Target, a TonB family protein from Phenylobacterium sp.: MIAVLASAVLQVGASPADAGSAGAVQPTSESAREIPDPVWGPLVKPGNPLRFYPKAAMKRGVEGRAILRCIVEATGALRDCVVAQETPPGEGFGEAAIRMSVMFRVKPLTASGAPSEGGIVTLPIRFDLPK

Starting design, a 75-residue minibinder: NEELEKLKEKYRKLFEKEFERAFKRALKEQGKPIAPVFVMLNEKPPIYKEIPVKSEEEARKIAEEYLEQFLESLE

Predicted structure:
């Protein structure tokens, strides 16, 4: 009288049955993967130093900082960079940082060994003046 | 190549000055250590990427690796 655990197996269920949730819209919302521990490679084409400093800010002696968020390509290059923060605002440091982003490369693996490609990295850049 | 070595030494001294300034600024303004990766290390103002680190020793190790890359590019 016992035997049947009724495992009702439900195992049945398994497989195909669950297709019914198709109407769910989707819950997969982790499309953007943040990378907290990128490993940066050598700089590429470091170029002329003053080309990147916003001209008006330099003439007025204004220093600044920009924080970018960029997507890592398969090659380690950055694409689709957006300005998350620029300080002070309105001096062109965000746009300058985007132009500089072509010089940076991310190595294929993060410090924890995960793939870098397709992830989002945070890239803070500071614009100093000697004084 | 004596002139090249003098130039490299000039940049090493500049690096020490700018590293200390950048590192101390980050501690004061952000409350945490960073490694400054200088994009432009010459007599003009430095522009640099900030890499979060856990200590000054780590900051210096990372920043010096990029300095050596720069010094090799002078050859």
């Amino acid at each position: 009288m016992i035997a049947v655990l009724a495992s009702a197996v439900l195992q049945v269920g398994a497989s195909p049955a669950d297709a019914g949730s198709a109407g769910a819209v989707q819950p997969t919302s982790e499309s953007a993967r943040e990378i907290p521990d990128p490993v940066w490679g050598p700089l590429v084409k470091p170029g002329n130093p003053l080309r990147f400093y916003p001209k008006a800010a330099m003439k007025r002696g204004v220093e600044g900082r920009a924080i970018l968020r960029c997507i890592v390509e398969a090659t380690g290059a950055l694409r689709d960079c957006v300005v998350a923060q620029e300080t002070p605002p309105g001096e062109g440091f965000g746009e300058a940082a985007i132009r500089m982003s072509v010089m940076f490369r991310v190595k294929p693996l993060t410090a924890s060994g995960a793939p870098s490609e397709g992830g989002i990295v945070t890239l803070p850049i500071r614009f100093d003046l000697p004084k | 190549n004596e002139e090249l070595e003098k130039l490299k030494e000039k940049y090493r001294k500049l690096f020490e000055k700018e590293f200390e300034r950048a590192f101390k600024r980050a501690l004061k303004e952000q409350g945490k250590p960073i490694a400054p990766v200088f994009v432009m290390l010459n007599e003009k103002p430095p522009i640099y990427k900030e890499i979060p680190v856990k200590s000054e020793e780590e900051a210096r190790k990372i920043a010096e690796e990029y300095l050596e890359q720069f010094l090799e590019s002078l050859e």

The site centred on the target's Leu123–Phe127 strand, which paired with the binder's second strand. Target Glu63, Arg65, Arg126 and Asp128 formed a charged patch, while Trp40, Tyr53, Met100, Met103 and Phe104 offered nonpolar surface. All structures and effects were computed rather than measured, by comparing predicted interfaces. Each variant was made from, and compared with, the best design so far (the template).

## Trial 1

R21I/R25Q produced much weaker predicted binding. Both binder arginines, in the first helix, had formed salt bridges with target Asp128, and Arg25 also with Glu63. The variant could not be placed reliably, suggesting that at least one of these charges anchored the helix.

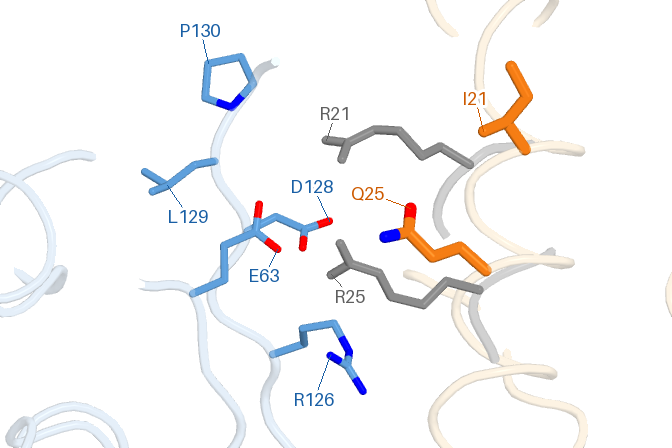
R21I/R25Q laid onto the template's pose near target Glu63, Arg126 and Asp128, with old side chains gray, new ones orange and target residues blue. In every panel, a dashed line is a polar contact in that particular model; the text goes by what most predictions agree on, which may be fewer bonds.

## Trial 2

Variant E29D/K49V was classed as preserving predicted affinity. The shorter binder Asp29 lost the salt bridge to target Arg126. On the second strand, Val49 kept the lysine's packing against target Phe104 and Leu123 but missed Trp40. The starting design remained the template.

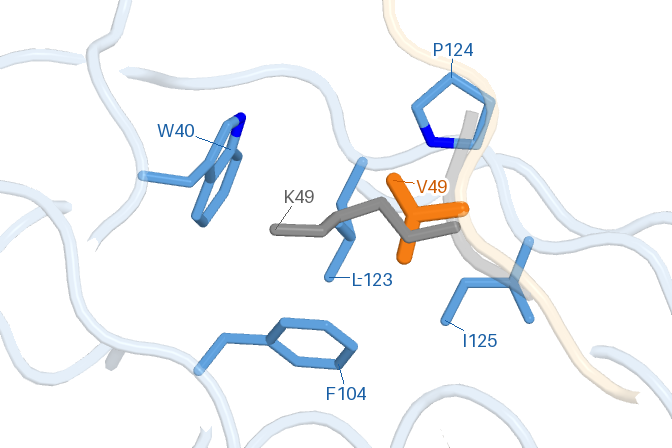
K49V near target Trp40, Phe104 and Leu123.

## Trial 3

Binding was modelled for N42D/K49L, which improved it. Binder Leu49 retained contact with target Trp40, Phe104 and Leu123 and added Pro124, plausibly suiting this nonpolar patch better than a charged lysine. Binder loop position 42 made no persistent contact before or after, although its contribution was not isolated. Both mutations entered the template.

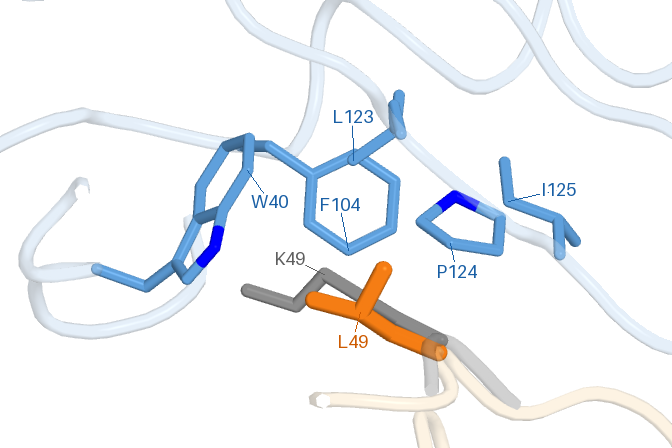
K49L near target Trp40, Phe104, Leu123 and Pro124.

## Trial 4

Next came E29D alone, which left predicted binding essentially unchanged. This time binder Asp29 kept the salt bridge to target Arg126, so either acid appeared adequate. The template kept Glu29.

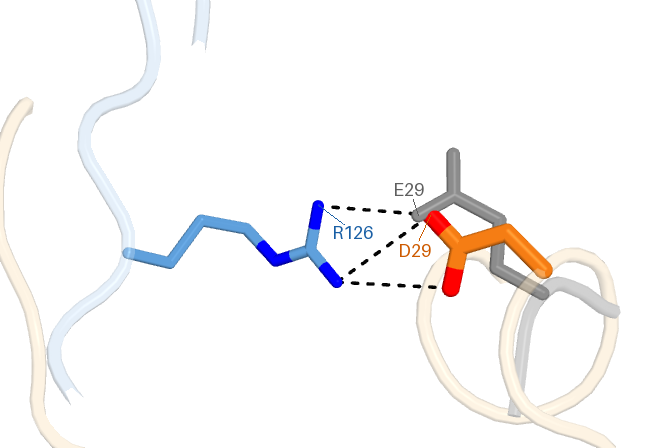
E29D beside target Arg126.

## Trial 5

What Y66H/S73N produced was similar predicted binding. In the binder's second helix, Tyr66 had hydrogen-bonded to the backbone of target Trp40 and Gly41 and packed against Gly41 and Leu43; His66 instead bonded to and packed against Trp40. Asn73 lost the serine's hydrogen bond to target Lys45. Neither mutation was retained.

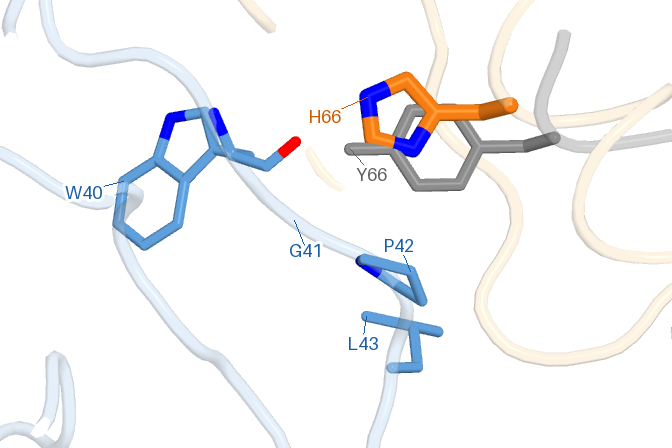
Y66H beside the target's Trp40–Leu43 loop.

## Trial 6

Variant Q30N/K44R was predicted to be affinity-neutral and was set aside. Binder Asn30 lost the glutamine's hydrogen bond to target Arg65, and loop residue 44 traded packing on target Pro130 for a glancing contact with Leu50. New contacts, including binder Pro45 against target Tyr53 and Met58, may have compensated.

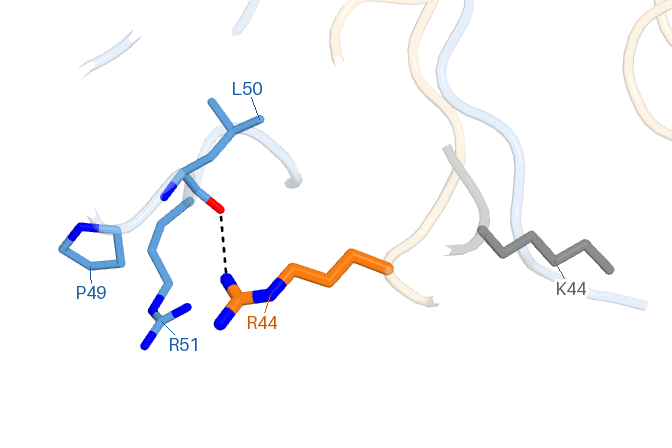
K44R near target Pro49, Leu50 and Arg51, with the old binder laid onto the new pose.

## Trial 7

Modelling of Q30S/V39D showed greatly reduced binding. Binder Val39, on the first strand, had rested against target Pro49 and Met103; Asp39 met Leu43 instead, and the binder shifted. Ser30 lost the hydrogen bond to target Arg65. Because that loss had been tolerated in trial 6, a charge on nonpolar surface was the likelier cause.

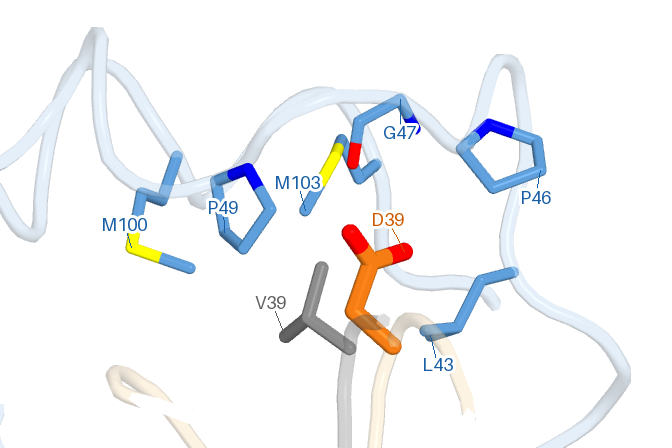
V39D near target Leu43, Pro49 and Met103.

## Trial 8

Turning to L49V/Q69F, predicted binding fell sharply. Binder Val49 lost the leucine's contact with target Trp40, as did nearby binder Ile51. Phe69, in the second helix, lay against target Pro42 just as the glutamine had. Poorer coverage of Trp40 may have mattered, but valine had been tolerated in place of lysine in trial 2, and Phe69 could also have been responsible.

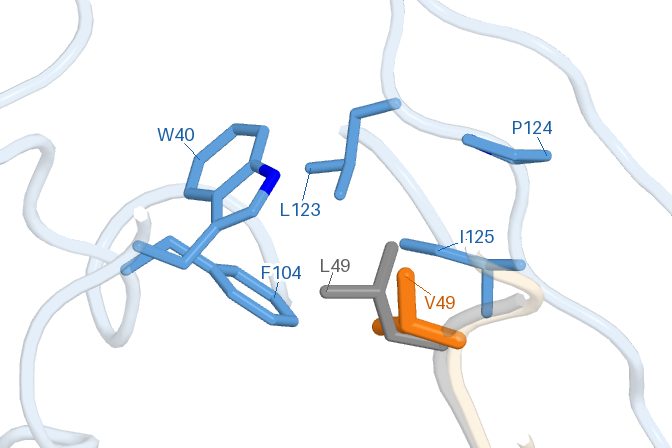
L49V near target Trp40, Phe104, Leu123 and Pro124.

## Trial 9

Y48E/E50D yielded far weaker predicted binding. Binder Tyr48 and Glu50 had paired through their backbones with target Arg126 and Pro124, respectively. The tyrosine ring also lay against Arg126, while Glu50 formed salt bridges with Arg65 and Arg126. No dependable binding mode emerged, perhaps because the ring was gone, the shorter acid fell short, or both.

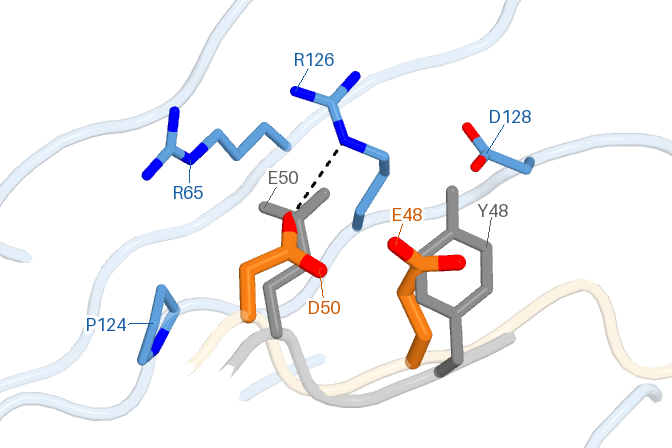
Y48E/E50D near target Arg65, Pro124, Arg126 and Asp128.

## Trial 10

Variant Q30D/I47F was classed as lowering predicted affinity. Binder Asp30 turned a hydrogen bond with target Arg65 into a salt bridge. On the second strand, Phe47 kept the isoleucine's contacts with target Pro49, Met100 and Phe127 but lost Tyr53. The ring may have fitted this pocket poorly, though the mutations were not separated.

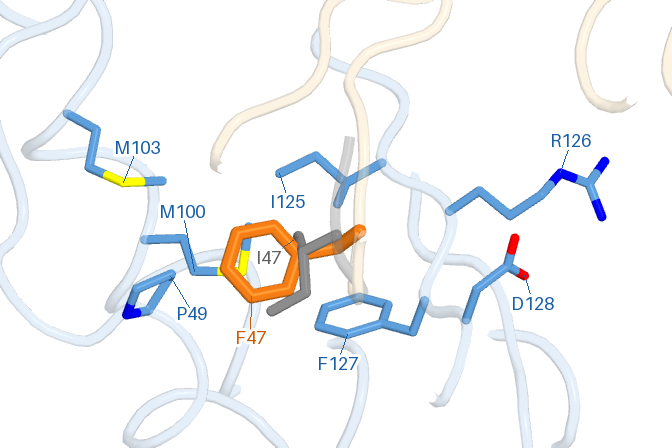
I47F near target Pro49, Met100 and Phe127.

## Trial 11

Binding was computed for F38L/M40F, which neither helped nor hurt appreciably. Binder Phe38 had only grazed target Leu43, and Met40 had packed against Pro49. Neither replacement held a lasting contact, suggesting that these first-strand positions were peripheral. The template stood.

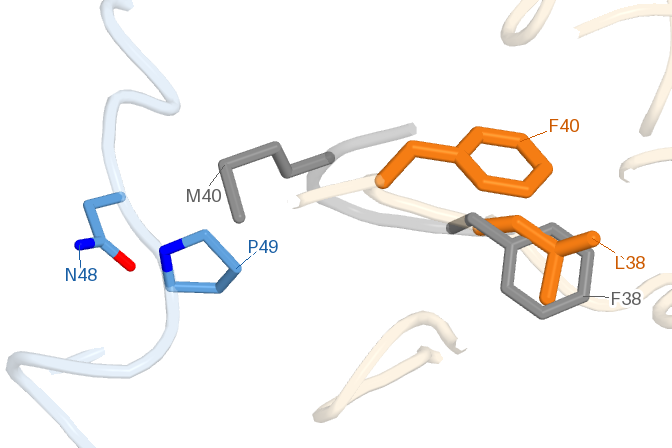
F38L/M40F near target Asn48 and Pro49.

## Trial 12

The next variant, M40V/Y66F, strengthened predicted binding. Binder Phe66, lacking the hydroxyl, gave up the hydrogen bonds to the target backbone and packed against Trp40 and Gly41. Val40 left target Pro49 and merely brushed Phe52. Elsewhere, binder Val39 gained contact with target Phe104, and Pro45 with Tyr53 and Met58. Better nonpolar packing may explain the gain, which could not be assigned to either mutation. Both were carried forward.

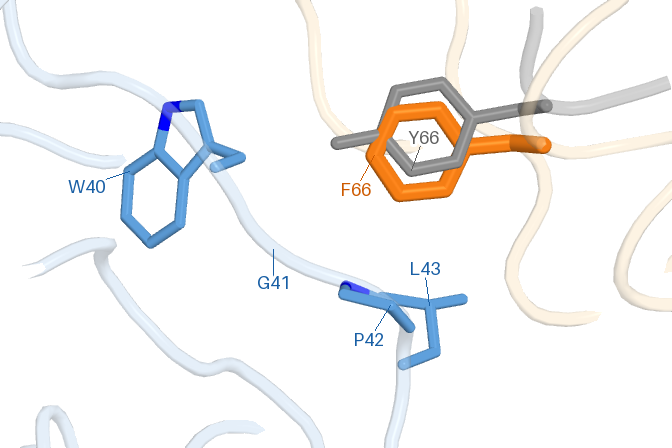
Y66F beside the target's Trp40–Leu43 loop.

## Trial 13

What Y48R/E50Q produced was much weaker predicted binding, with no reliable placement on the target. Binder Arg48 put a positive charge where tyrosine had packed against target Arg126 and Asp128, and Gln50 removed the charge that had paired with Arg65 and Arg126. Both changes probably suited these arginines poorly.

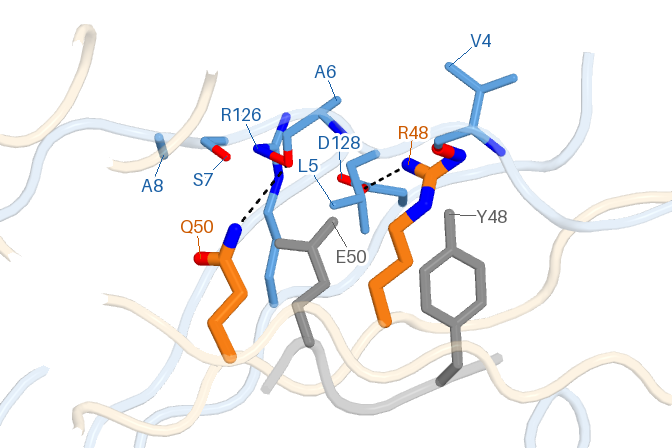
Y48R/E50Q with target Val4–Ala8, Arg126 and Asp128.

## Trial 14

Variant Y48G/Q69M was predicted to be strongly affinity-lowering, and its position on the target was uncertain. Glycine removed the binder ring covering target Arg126 and probably loosened the strand; Met69 replaced the glutamine against target Pro42. With Glu50 intact here, the result pointed to Tyr48, although that residue was never mutated alone.

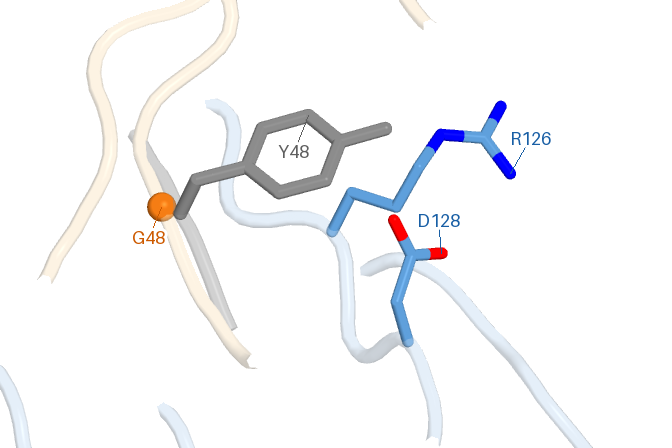
Y48G near target Arg126 and Asp128.

## Trial 15

Binding was modelled for P45F, which enhanced it. In the loop preceding the binder's second strand, Phe45 touched the same target residues as proline: Tyr53, Met58 and Leu129. The contacts alone therefore did not explain the gain, though the new residue may have fitted this nonpolar patch more closely. The mutation joined the template.

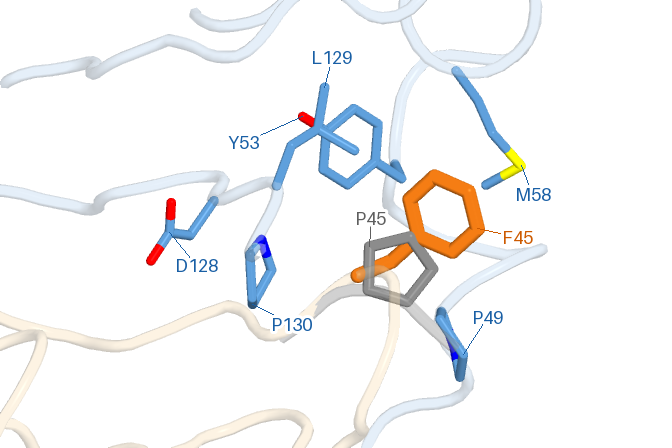
P45F near target Tyr53, Met58 and Leu129.

## Trial 16

For F45V/P46A, predicted binding stayed about the same. Binder Val45 kept target Tyr53 and Met58 but lost Leu129, suggesting that a ring was not essential. Ala46 lost the proline's packing on target Asp128 but preserved the backbone hydrogen bond to it. The template was unchanged.

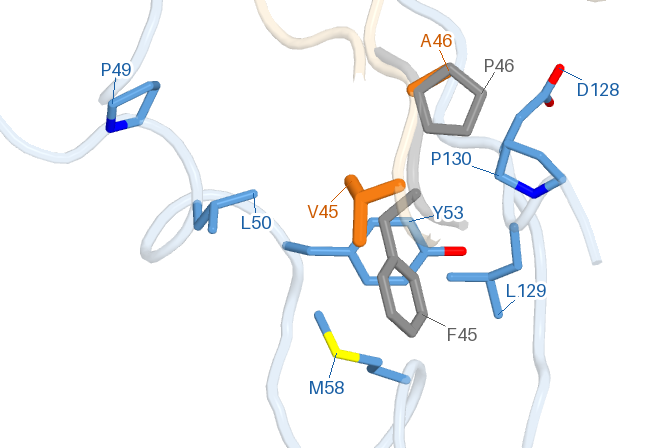
F45V/P46A near target Tyr53, Met58, Asp128, Leu129 and Pro130.

## Final design and target preferences

The best design, from trial 15, carried M40V/N42D/P45F/K49L/Y66F. Its interface was confidently modelled, and its predicted binding far exceeded that of the starting design.

Final sequence: NEELEKLKEKYRKLFEKEFERAFKRALKEQGKPIAPVFVVLDEKFPIYLEIPVKSEEEARKIAEEFLEQFLESLE

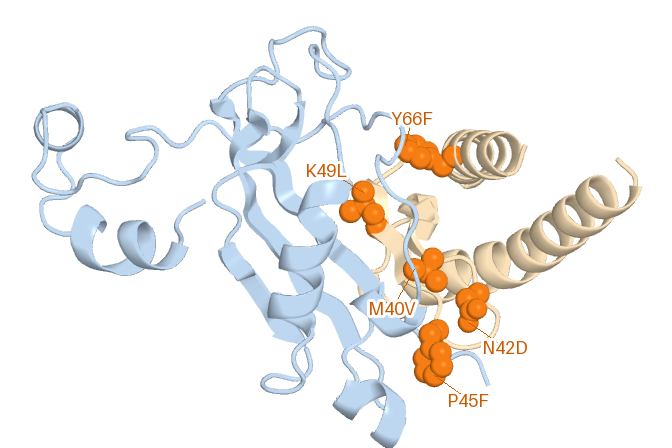
The final complex, with the target pale blue, the binder pale orange and side chains that differ from the start as orange spheres.

The predictions favored a binder strand paired with the target backbone through positions 46, 48 and 50. At the charged patch, they favored binder Tyr48 against target Arg126, Glu50 reaching Arg65 and Arg126, and Arg21 and Arg25 facing Asp128, with Arg25 also meeting Glu63. Either acid served at binder position 29.

Elsewhere, they favored nonpolar side chains: binder Val39 against target Met100, Met103 and Phe104; Phe45, or possibly valine, against Tyr53 and Met58; Ile47 against Tyr53, Met100 and Phe127; Leu49 against Trp40, Phe104 and Leu123; and Phe66 on the Trp40 loop. Judging from paired mutations, they argued against removing the two arginines, replacing Tyr48 or Glu50, placing a charge at binder position 39, enlarging Ile47, or combining Val49 with Phe69.